The target is the sporulation protein Cse60 from the Bacillus cereus group. The site that this nanobody approaches joins a largely hydrophobic helical surface to a loop of mixed acidic and nonpolar residues, with strand residues alongside. All structures and outcomes here are computed: a prediction, not an experiment, decides how each variant fares.

Target sequence: MLPLQVKLINSEFLDRGIEFEDAINVFCKTIEANGYEVTDIKYQMTYTPAEPSVSCSSEQVHTALIMYK

Starting nanobody: QVQLQESGGGLVQAGGSLRLSCTVSGRTGIDTQMGWFRQAAGKGREFVAAMAGFLREAYHTDSVKGRFTISKDSAKNTMYLQMNSLKPEDTAVYYCAHGKYNIHMDDPDVYDNWGQGTQVTVSS

Here is the predicted structure of the unmutated complex.
């Protein structure tokens, strides 16, 4: 049995203009083409707190942990 | 149809720095990747660093971690390789490469398009 592998996709590190769902779909499609199977996707949303020294808003940060083997 | 142009190579003393650029002509997409490879005289192409088109996350070979940094400016369709603390063993022709995103970003066979190469020479 192949070892479980993981990929973390975090919305803060997506290239500009990339939708979170599209990044997940690109990765999953790629690993399936390479003979892997997605076994689970775990999702979390957090907020980034405002920095006291700068004018900025809280932002939603979306994280997906994609498990595959 | 994708064409790549490297620049920024040259002669530098050990311990010095260079920044390579690679400009992409043609269509880029979410499902693409770019990488840097190098070839020393008489050797095969060695993976240096790569980045997927949909991420700002970088992947570097162990021998350059902490010294080289891949980055991109997506508005200019340009990828960079900042090379610091250069050593004579970094001497090679450096190639940029472009292809469809692949889980094996370090395999030269998954890249479809290659630049002409730029010589980097590090003297002791």
């Amino acid at each position: 049995m192949l070892p479980l592998q993981v990929k973390l996709i975090n919305s803060e590190f997506l290239d500009r203009g990339i939708e979170f769902e599209d990044a997940i779909n690109v990765f999953c499609k790629t690993i399936e083409a390479n003979g892997y199977e997605v076994t689970d996707i775990k999702y979390q949303m957090t907020y980034t707190p405002a920095e006291p020294s700068v004018s900025c808003s809280s932002e939603q940060v979306h994280t997906a942990l994609i498990m595959y083997k | 149809q994708v064409q790549l142009q490297e620049s920024g190579g040259g002669l530098v003393q050990a311990g010095g720095s260079l920044r390579l650029s690679c400009t992409v002509s043609g269509r880029t997409g979410i499902d693409t990747q770019m990488g840097w490879f190098r070839q020393a005289a008489g050797k095969g192409r060695e993976f240096v660093a790569a980045m997927a088109g949909f991420l700002r996350e970088a992947y570097h070979t162990d021998s350059v971690k902490g010294r080289f940094t891949i980055s991109k400016d997506s508005a200019k369709n340009t990828m960079y390789l900042q090379m610091n603390s250069l050593k004579p063993e970094d001497t090679a022709v450096y190639y940029c490469a472009h292809g469809k995103y692949n889980i094996h970003m370090d395999d030269p066979d998954v890249y479809d398009n290659w630049g002409q190469g730029t010589q980097v020479t590090v003297s002791s």

Residues are numbered sequentially along each chain, not by an antibody scheme. In CDR1, I30 rests on the target's I18, D22 and V26, and D31 also meets V26. CDR2 runs along the target loop from E12 to D15, while framework residues K72 and S74 hold the target's D15 by a salt bridge and a hydrogen bond, respectively. CDR3 covers the helix around T30 and N34. Each variant is made from the current lead, which at first is this starting design.

The first variant combines L55→I and Y101→W. L55 in CDR2 only grazes the target's K7, F13, L14 and D15, while Y101 in CDR3 lies against the target's F27 and T30. The variant is predicted to lose affinity. It has no reliable modelled pose, so any explanation is tentative: tryptophan may be too broad for this part of the helix, though either mutation could be responsible.

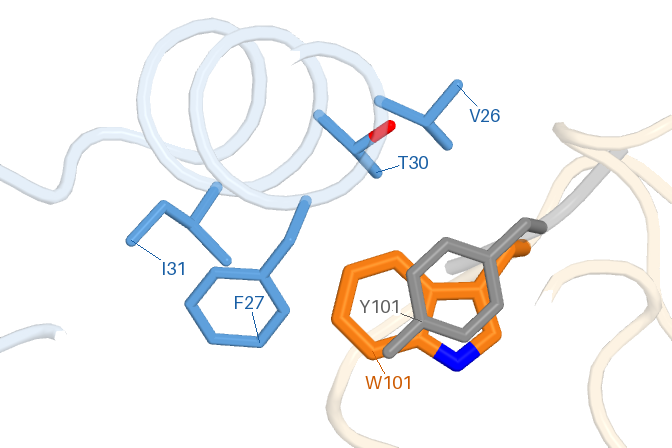
Y101→W, with the old side chain in gray, the new one in orange and target residues V26, F27, T30 and I31 in blue. Each close-up shows one of several predicted models, with close polar atoms joined by dashes; some don't hold up in repeat predictions, and the text doesn't count them.

Next come Y101→Q and N102→S, replacing the ring on the target's F27 and T30 and an asparagine that brushes its T30 and N34. This binder is expected to underperform the current lead. Its placement is uncertain, but a polar glutamine plausibly covers the helix's nonpolar surface less well than tyrosine.

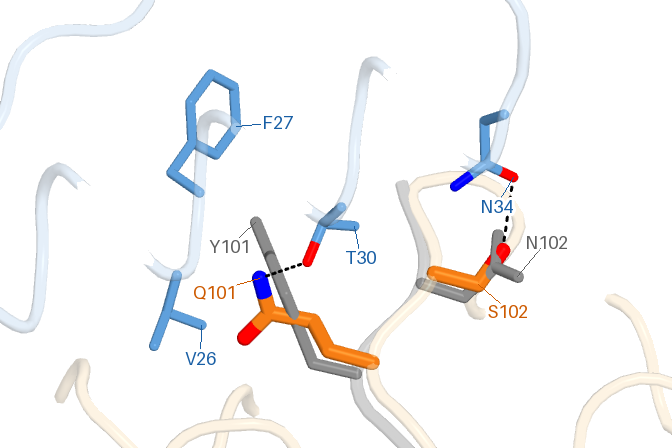
Y101→Q and N102→S beside target residues V26, F27, T30 and N34.

L55→D and N102→R put charges at lightly engaged positions, the former near the target's K7 and loop, the latter near its T30 and N34. The predicted effect on binding is a large reduction, and no dependable pose emerges. Aspartate may be too short to pair with K7, or the long arginine may fit poorly against the helix.

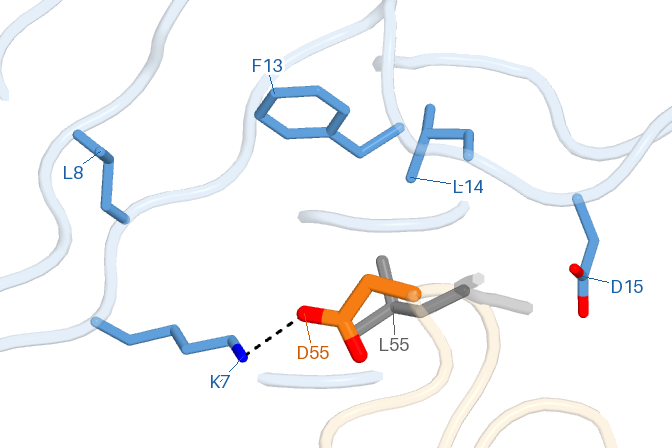
L55→D among target residues K7, L8, F13, L14 and D15.

F54→D and R56→S both alter CDR2. F54 sits on the target's I18, A23 and V26 and shares a backbone hydrogen bond with D15. R56 lies against the target's F13 and L14 and hydrogen-bonds to the backbone from E12 to L14. The variant is predicted to lose much of its affinity. Its contacts cannot be assigned, but a charge facing a hydrophobic patch and the loss of arginine's reach could both be costly.

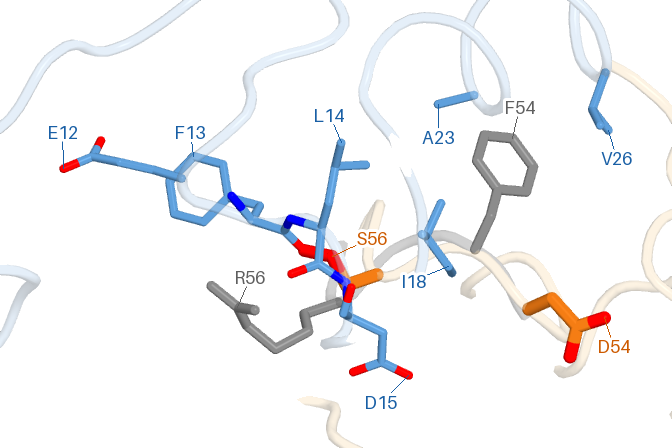
F54→D and R56→S with the target's E12 to D15, I18, A23 and V26.

Another variant pairs G53→E, at a glycine just within reach of the target's D15, with Y101→W, at the tyrosine on its F27 and T30. In the prediction it binds less well than the current lead, without a settled pose. Glutamate might be repelled by D15, and a second loss involving W101 casts suspicion on that larger ring without isolating it.

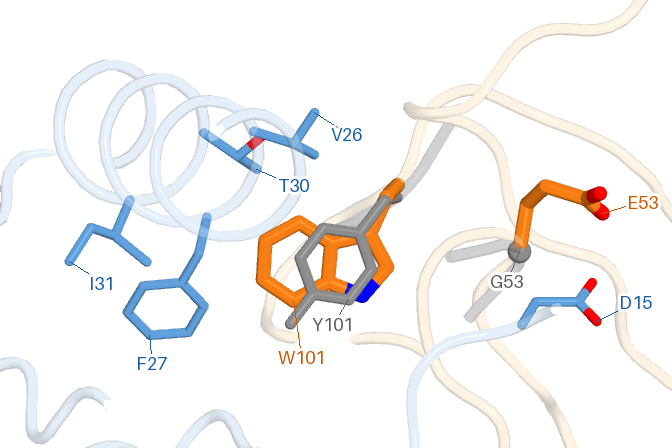
G53→E and Y101→W near target residues D15, V26, F27, T30 and I31.

R56→F and N102→H place rings where arginine hydrogen-bonds to the target loop and asparagine skims the target's T30 and N34. The computed effect is a steep reduction in binding. No trustworthy pose is available, but phenylalanine cannot donate side-chain hydrogen bonds to the loop's backbone, which may account for part of the loss.

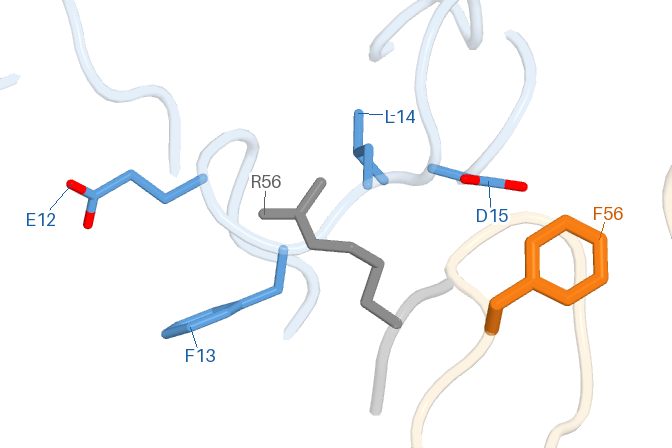
R56→F, laid onto the earlier design's pose, beside target residues E12, F13, L14 and D15.

With E57→W and Y101→Q, the binder exchanges a glutamate salt-bridged to the target's K7 and the tyrosine on its F27 and T30. This variant is expected to lose affinity, and its contacts remain unresolved. Glutamine may again be a poor cover for the helix, although the bulk of W57 could matter too.

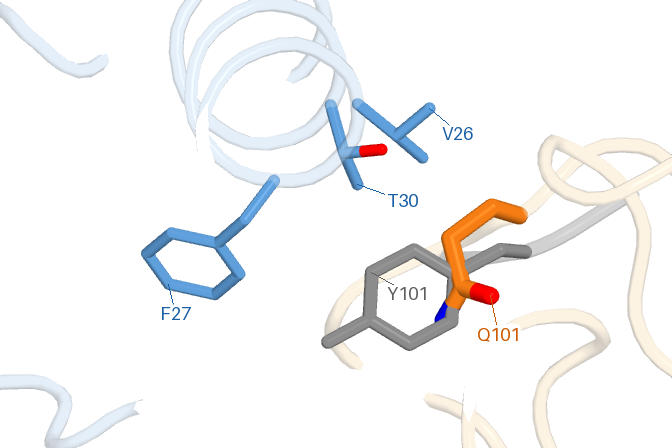
Y101→Q facing target residues V26, F27 and T30.

Y101→L and I103→L bring leucines into CDR3. Y101 touches the target's F27 and T30, and I103 its N34, Y36 and Y68. The binder carrying both is predicted to outperform the current lead, and takes its place.

L101 keeps only the contact with T30, while L103 spreads across the target's F27, T30, I31, N34 and Y36. The binder's F54 now reaches F27 too, although R56 no longer rests on the target's F13 and E57 loses its salt bridge to K7. A smaller residue at 101 may let its neighbours close around F27, but neither mutation can be credited alone.

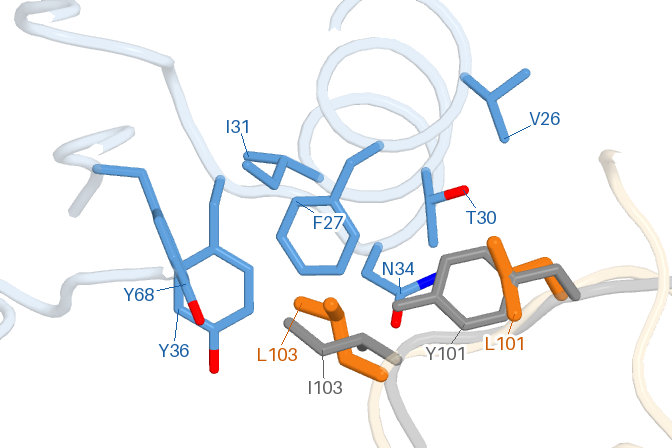
Y101→L and I103→L with target residues including F27, T30, I31, N34, Y36 and Y68.

On this background, F54→W and L55→W enlarge adjacent CDR2 residues. F54 contacts the target's A23, V26 and F27 and the backbone of D15, while L55 now leans on its L14. The predicted effect is a large reduction in binding. With no credible pose to inspect, crowding between the target's loop and helix is a reasonable guess.

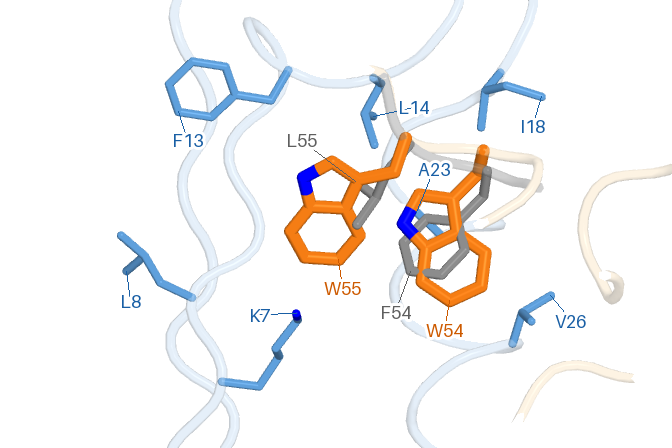
F54→W and L55→W with target residues including K7, F13, L14, I18, A23 and V26.

L55→F and L101→I reshape the leucines that touch the target's L14 and T30, respectively. Predicted affinity falls sharply, and the binder's position becomes unclear. Both replacements are hydrophobic, so shape is the likelier problem, whether the ring at 55 or the branch close to the backbone at 101.

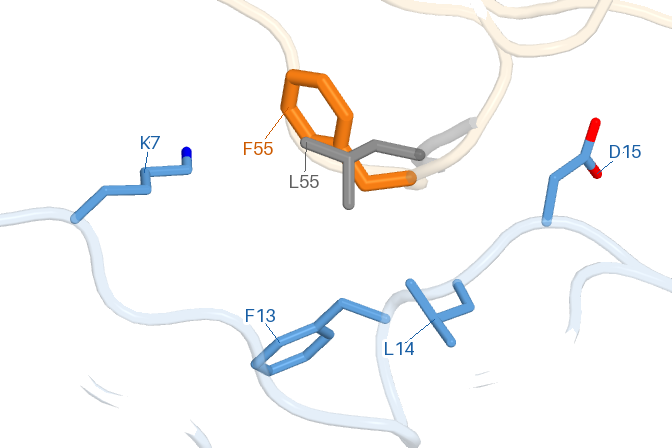
L55→F, superimposed on the earlier design's pose, near target residues K7, F13, L14 and D15.

L55→E and H104→Y change the leucine on the target's L14 and a CDR3 histidine that scarcely meets its N34. This binder is computed to outperform the current lead, and both mutations are carried forward. E55 forms a salt bridge with the target's K7, and Y104 lies against its Y36 and hydrogen-bonds to it. Glutamate may reach a lysine that the shorter aspartate could not, though those variants differ elsewhere too, and either new contact could drive the gain.

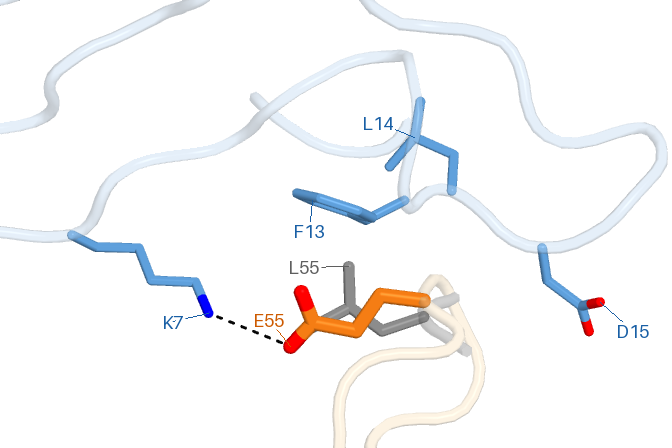
L55→E beside target residues K7, F13, L14 and D15.

The next mutations are R56→K and L103→Y. In the current lead, R56 touches the target's D15 and pairs backbone to backbone with F13. L103 covers the target's F27, T30, I31, N34 and Y36, and its backbone hydrogen-bonds to N34. The modelled effect is a severe reduction in binding, with no firm pose. Tyrosine may overfill the space that leucine occupies, and lysine keeps arginine's charge without its hydrogen-bonding geometry.

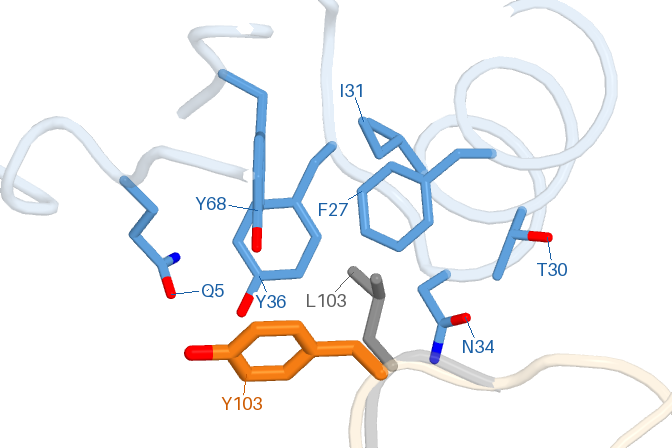
L103→Y, placed on the earlier design's pose, among target residues including F27, T30, I31, N34 and Y36.

I30→H and L101→Q introduce polar groups where isoleucine meets the target's I18, D22 and V26 and leucine meets its T30. The variant is predicted to lose a great deal of affinity. It cannot be placed reliably, but weaker hydrophobic packing at both ends of the helical surface would fit the result.

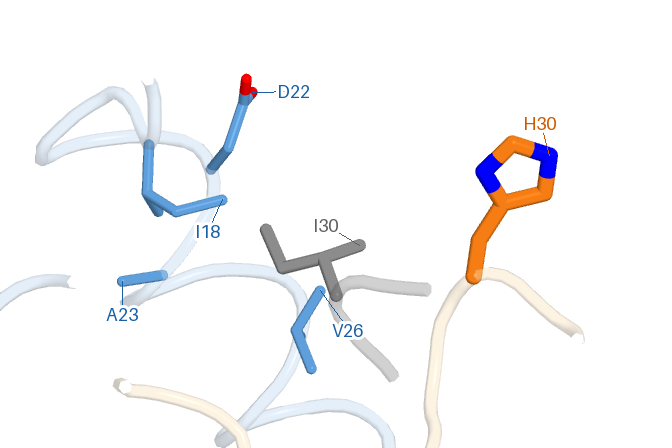
I30→H, overlaid on the earlier design's pose, with target residues I18, D22, A23 and V26.

Y104→I alone replaces the tyrosine that rests on the target's Y36 and hydrogen-bonds to it. This binder is expected to underperform the current lead. I104 finds no lasting contact, and the hydrogen bond from the backbone of L103 to the target's N34 disappears. The tyrosine therefore seems both to hold Y36 and to steady the neighbouring stretch of CDR3.

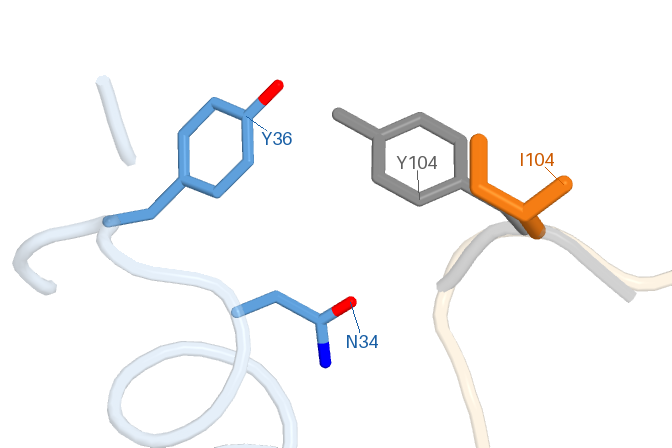
Y104→I next to target residues N34 and Y36.

R56→I and N102→Y replace the arginine at the target's F13 and D15 and an asparagine that now hydrogen-bonds to its N34. The predicted effect on binding is a large reduction. I56 keeps the backbone bond to F13 and touches F13 and D15, while Y102 meets N34 without the hydrogen bond. Elsewhere, F54 loses the target's F27 and L103 its T30, suggesting that the pair loosens the binder's seat on the helix.

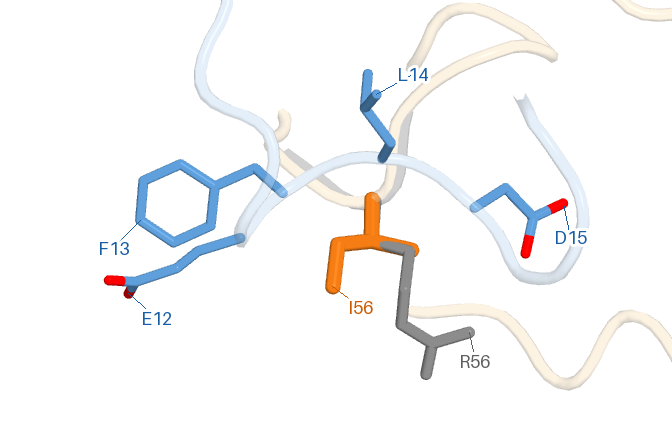
R56→I along target residues E12, F13, L14 and D15.

E55→L and N102→M put nonpolar side chains in place of the salt-bridge partner of the target's K7 and a hydrogen-bond partner of its N34. The variant is expected to have far lower affinity. Its pose is undetermined, but neither new side chain can make those polar interactions, which is the probable cost.

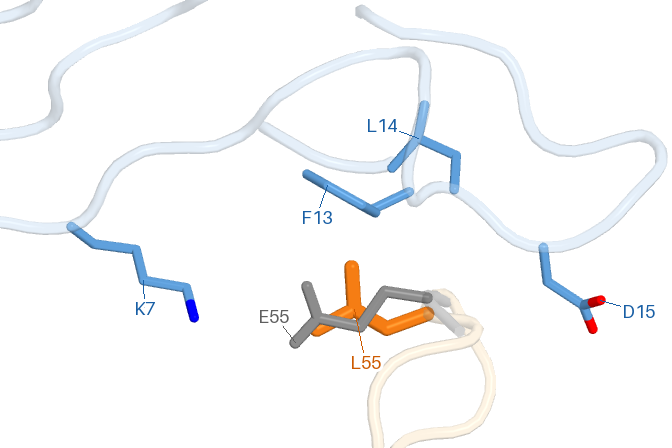
E55→L near target residues K7, F13, L14 and D15.

L101→E changes only the leucine lying on the target's T30. The resulting binder is predicted to fall far short of the current lead. Although no convincing pose emerges, the loss belongs to this one mutation. A carboxylate probably pays heavily for shedding water against an uncharged part of the helix.

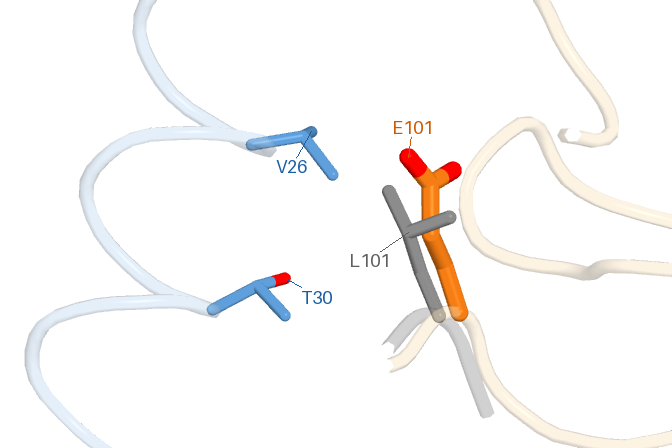
L101→E facing target residues V26 and T30.

E57→I replaces a glutamate that began as the partner of the target's K7 and now rests on its F13. The predicted effect on binding is an improvement, and the mutation is kept. I57 touches the same F13, so the contacts alone do not explain the gain. A compact hydrophobic side chain plausibly suits the aromatic ring better, especially with E55 already serving K7.

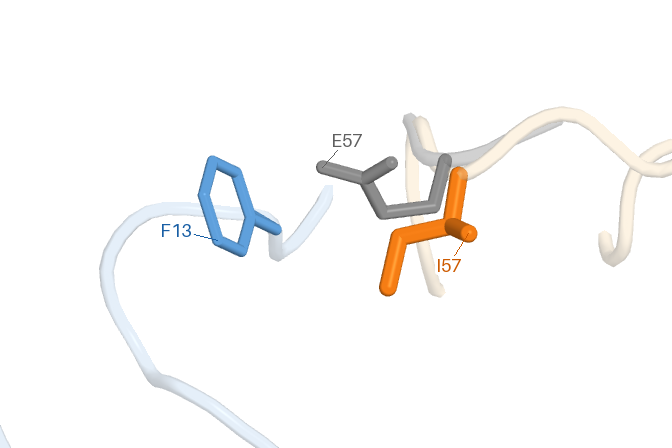
E57→I beside target residue F13.

The best design overall carries L55→E, E57→I, Y101→L, I103→L and H104→Y. It is predicted to bind far better than the starting nanobody, and its interface is modelled with confidence.

Final sequence: QVQLQESGGGLVQAGGSLRLSCTVSGRTGIDTQMGWFRQAAGKGREFVAAMAGFERIAYHTDSVKGRFTISKDSAKNTMYLQMNSLKPEDTAVYYCAHGKLNLYMDDPDVYDNWGQGTQVTVSS

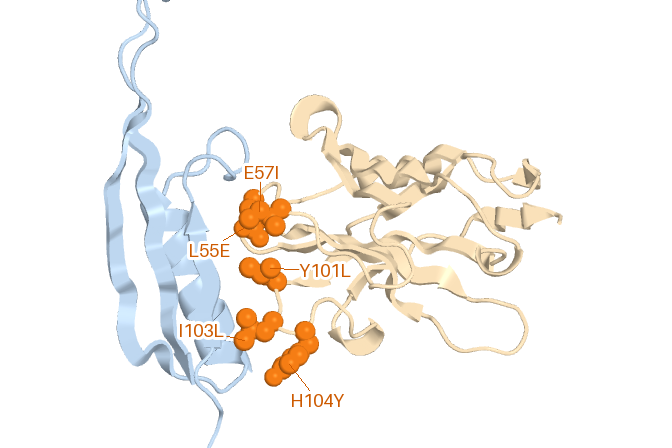
The whole final complex, with the target in pale blue, the binder in pale orange and the side chains that differ from the start as orange spheres.

Against Cse60, the predictions favor closely fitted hydrophobic side chains on and around the helix. The binder's I30 covers the target's I18, D22 and V26; F54 sits among its L14, A23 and F27; L101 meets its T30; and L103 spans the surface from F27 to Y36. On the target loop, F13 is better served by isoleucine at binder position 57 than by glutamate.

Around this packing, the favored design supplies specific polar partners. R56 hydrogen-bonds along the target loop's backbone, E55 and Y59 engage the target's K7, and K72 and S74 hold its D15. In CDR3, N102 and the backbone of L103 bond to the target's N34, and Y104 to its Y36.

The clearest things to avoid, each tested alone, are glutamate at 101 and isoleucine in place of Y104. Paired mutations argue less directly against replacing I30, F54, R56 or N102, and against aromatic bulk at 55 or 103 and tryptophan at 57 or 101. The predictions favor matching the size and polarity of each patch over simply adding larger or greasier side chains.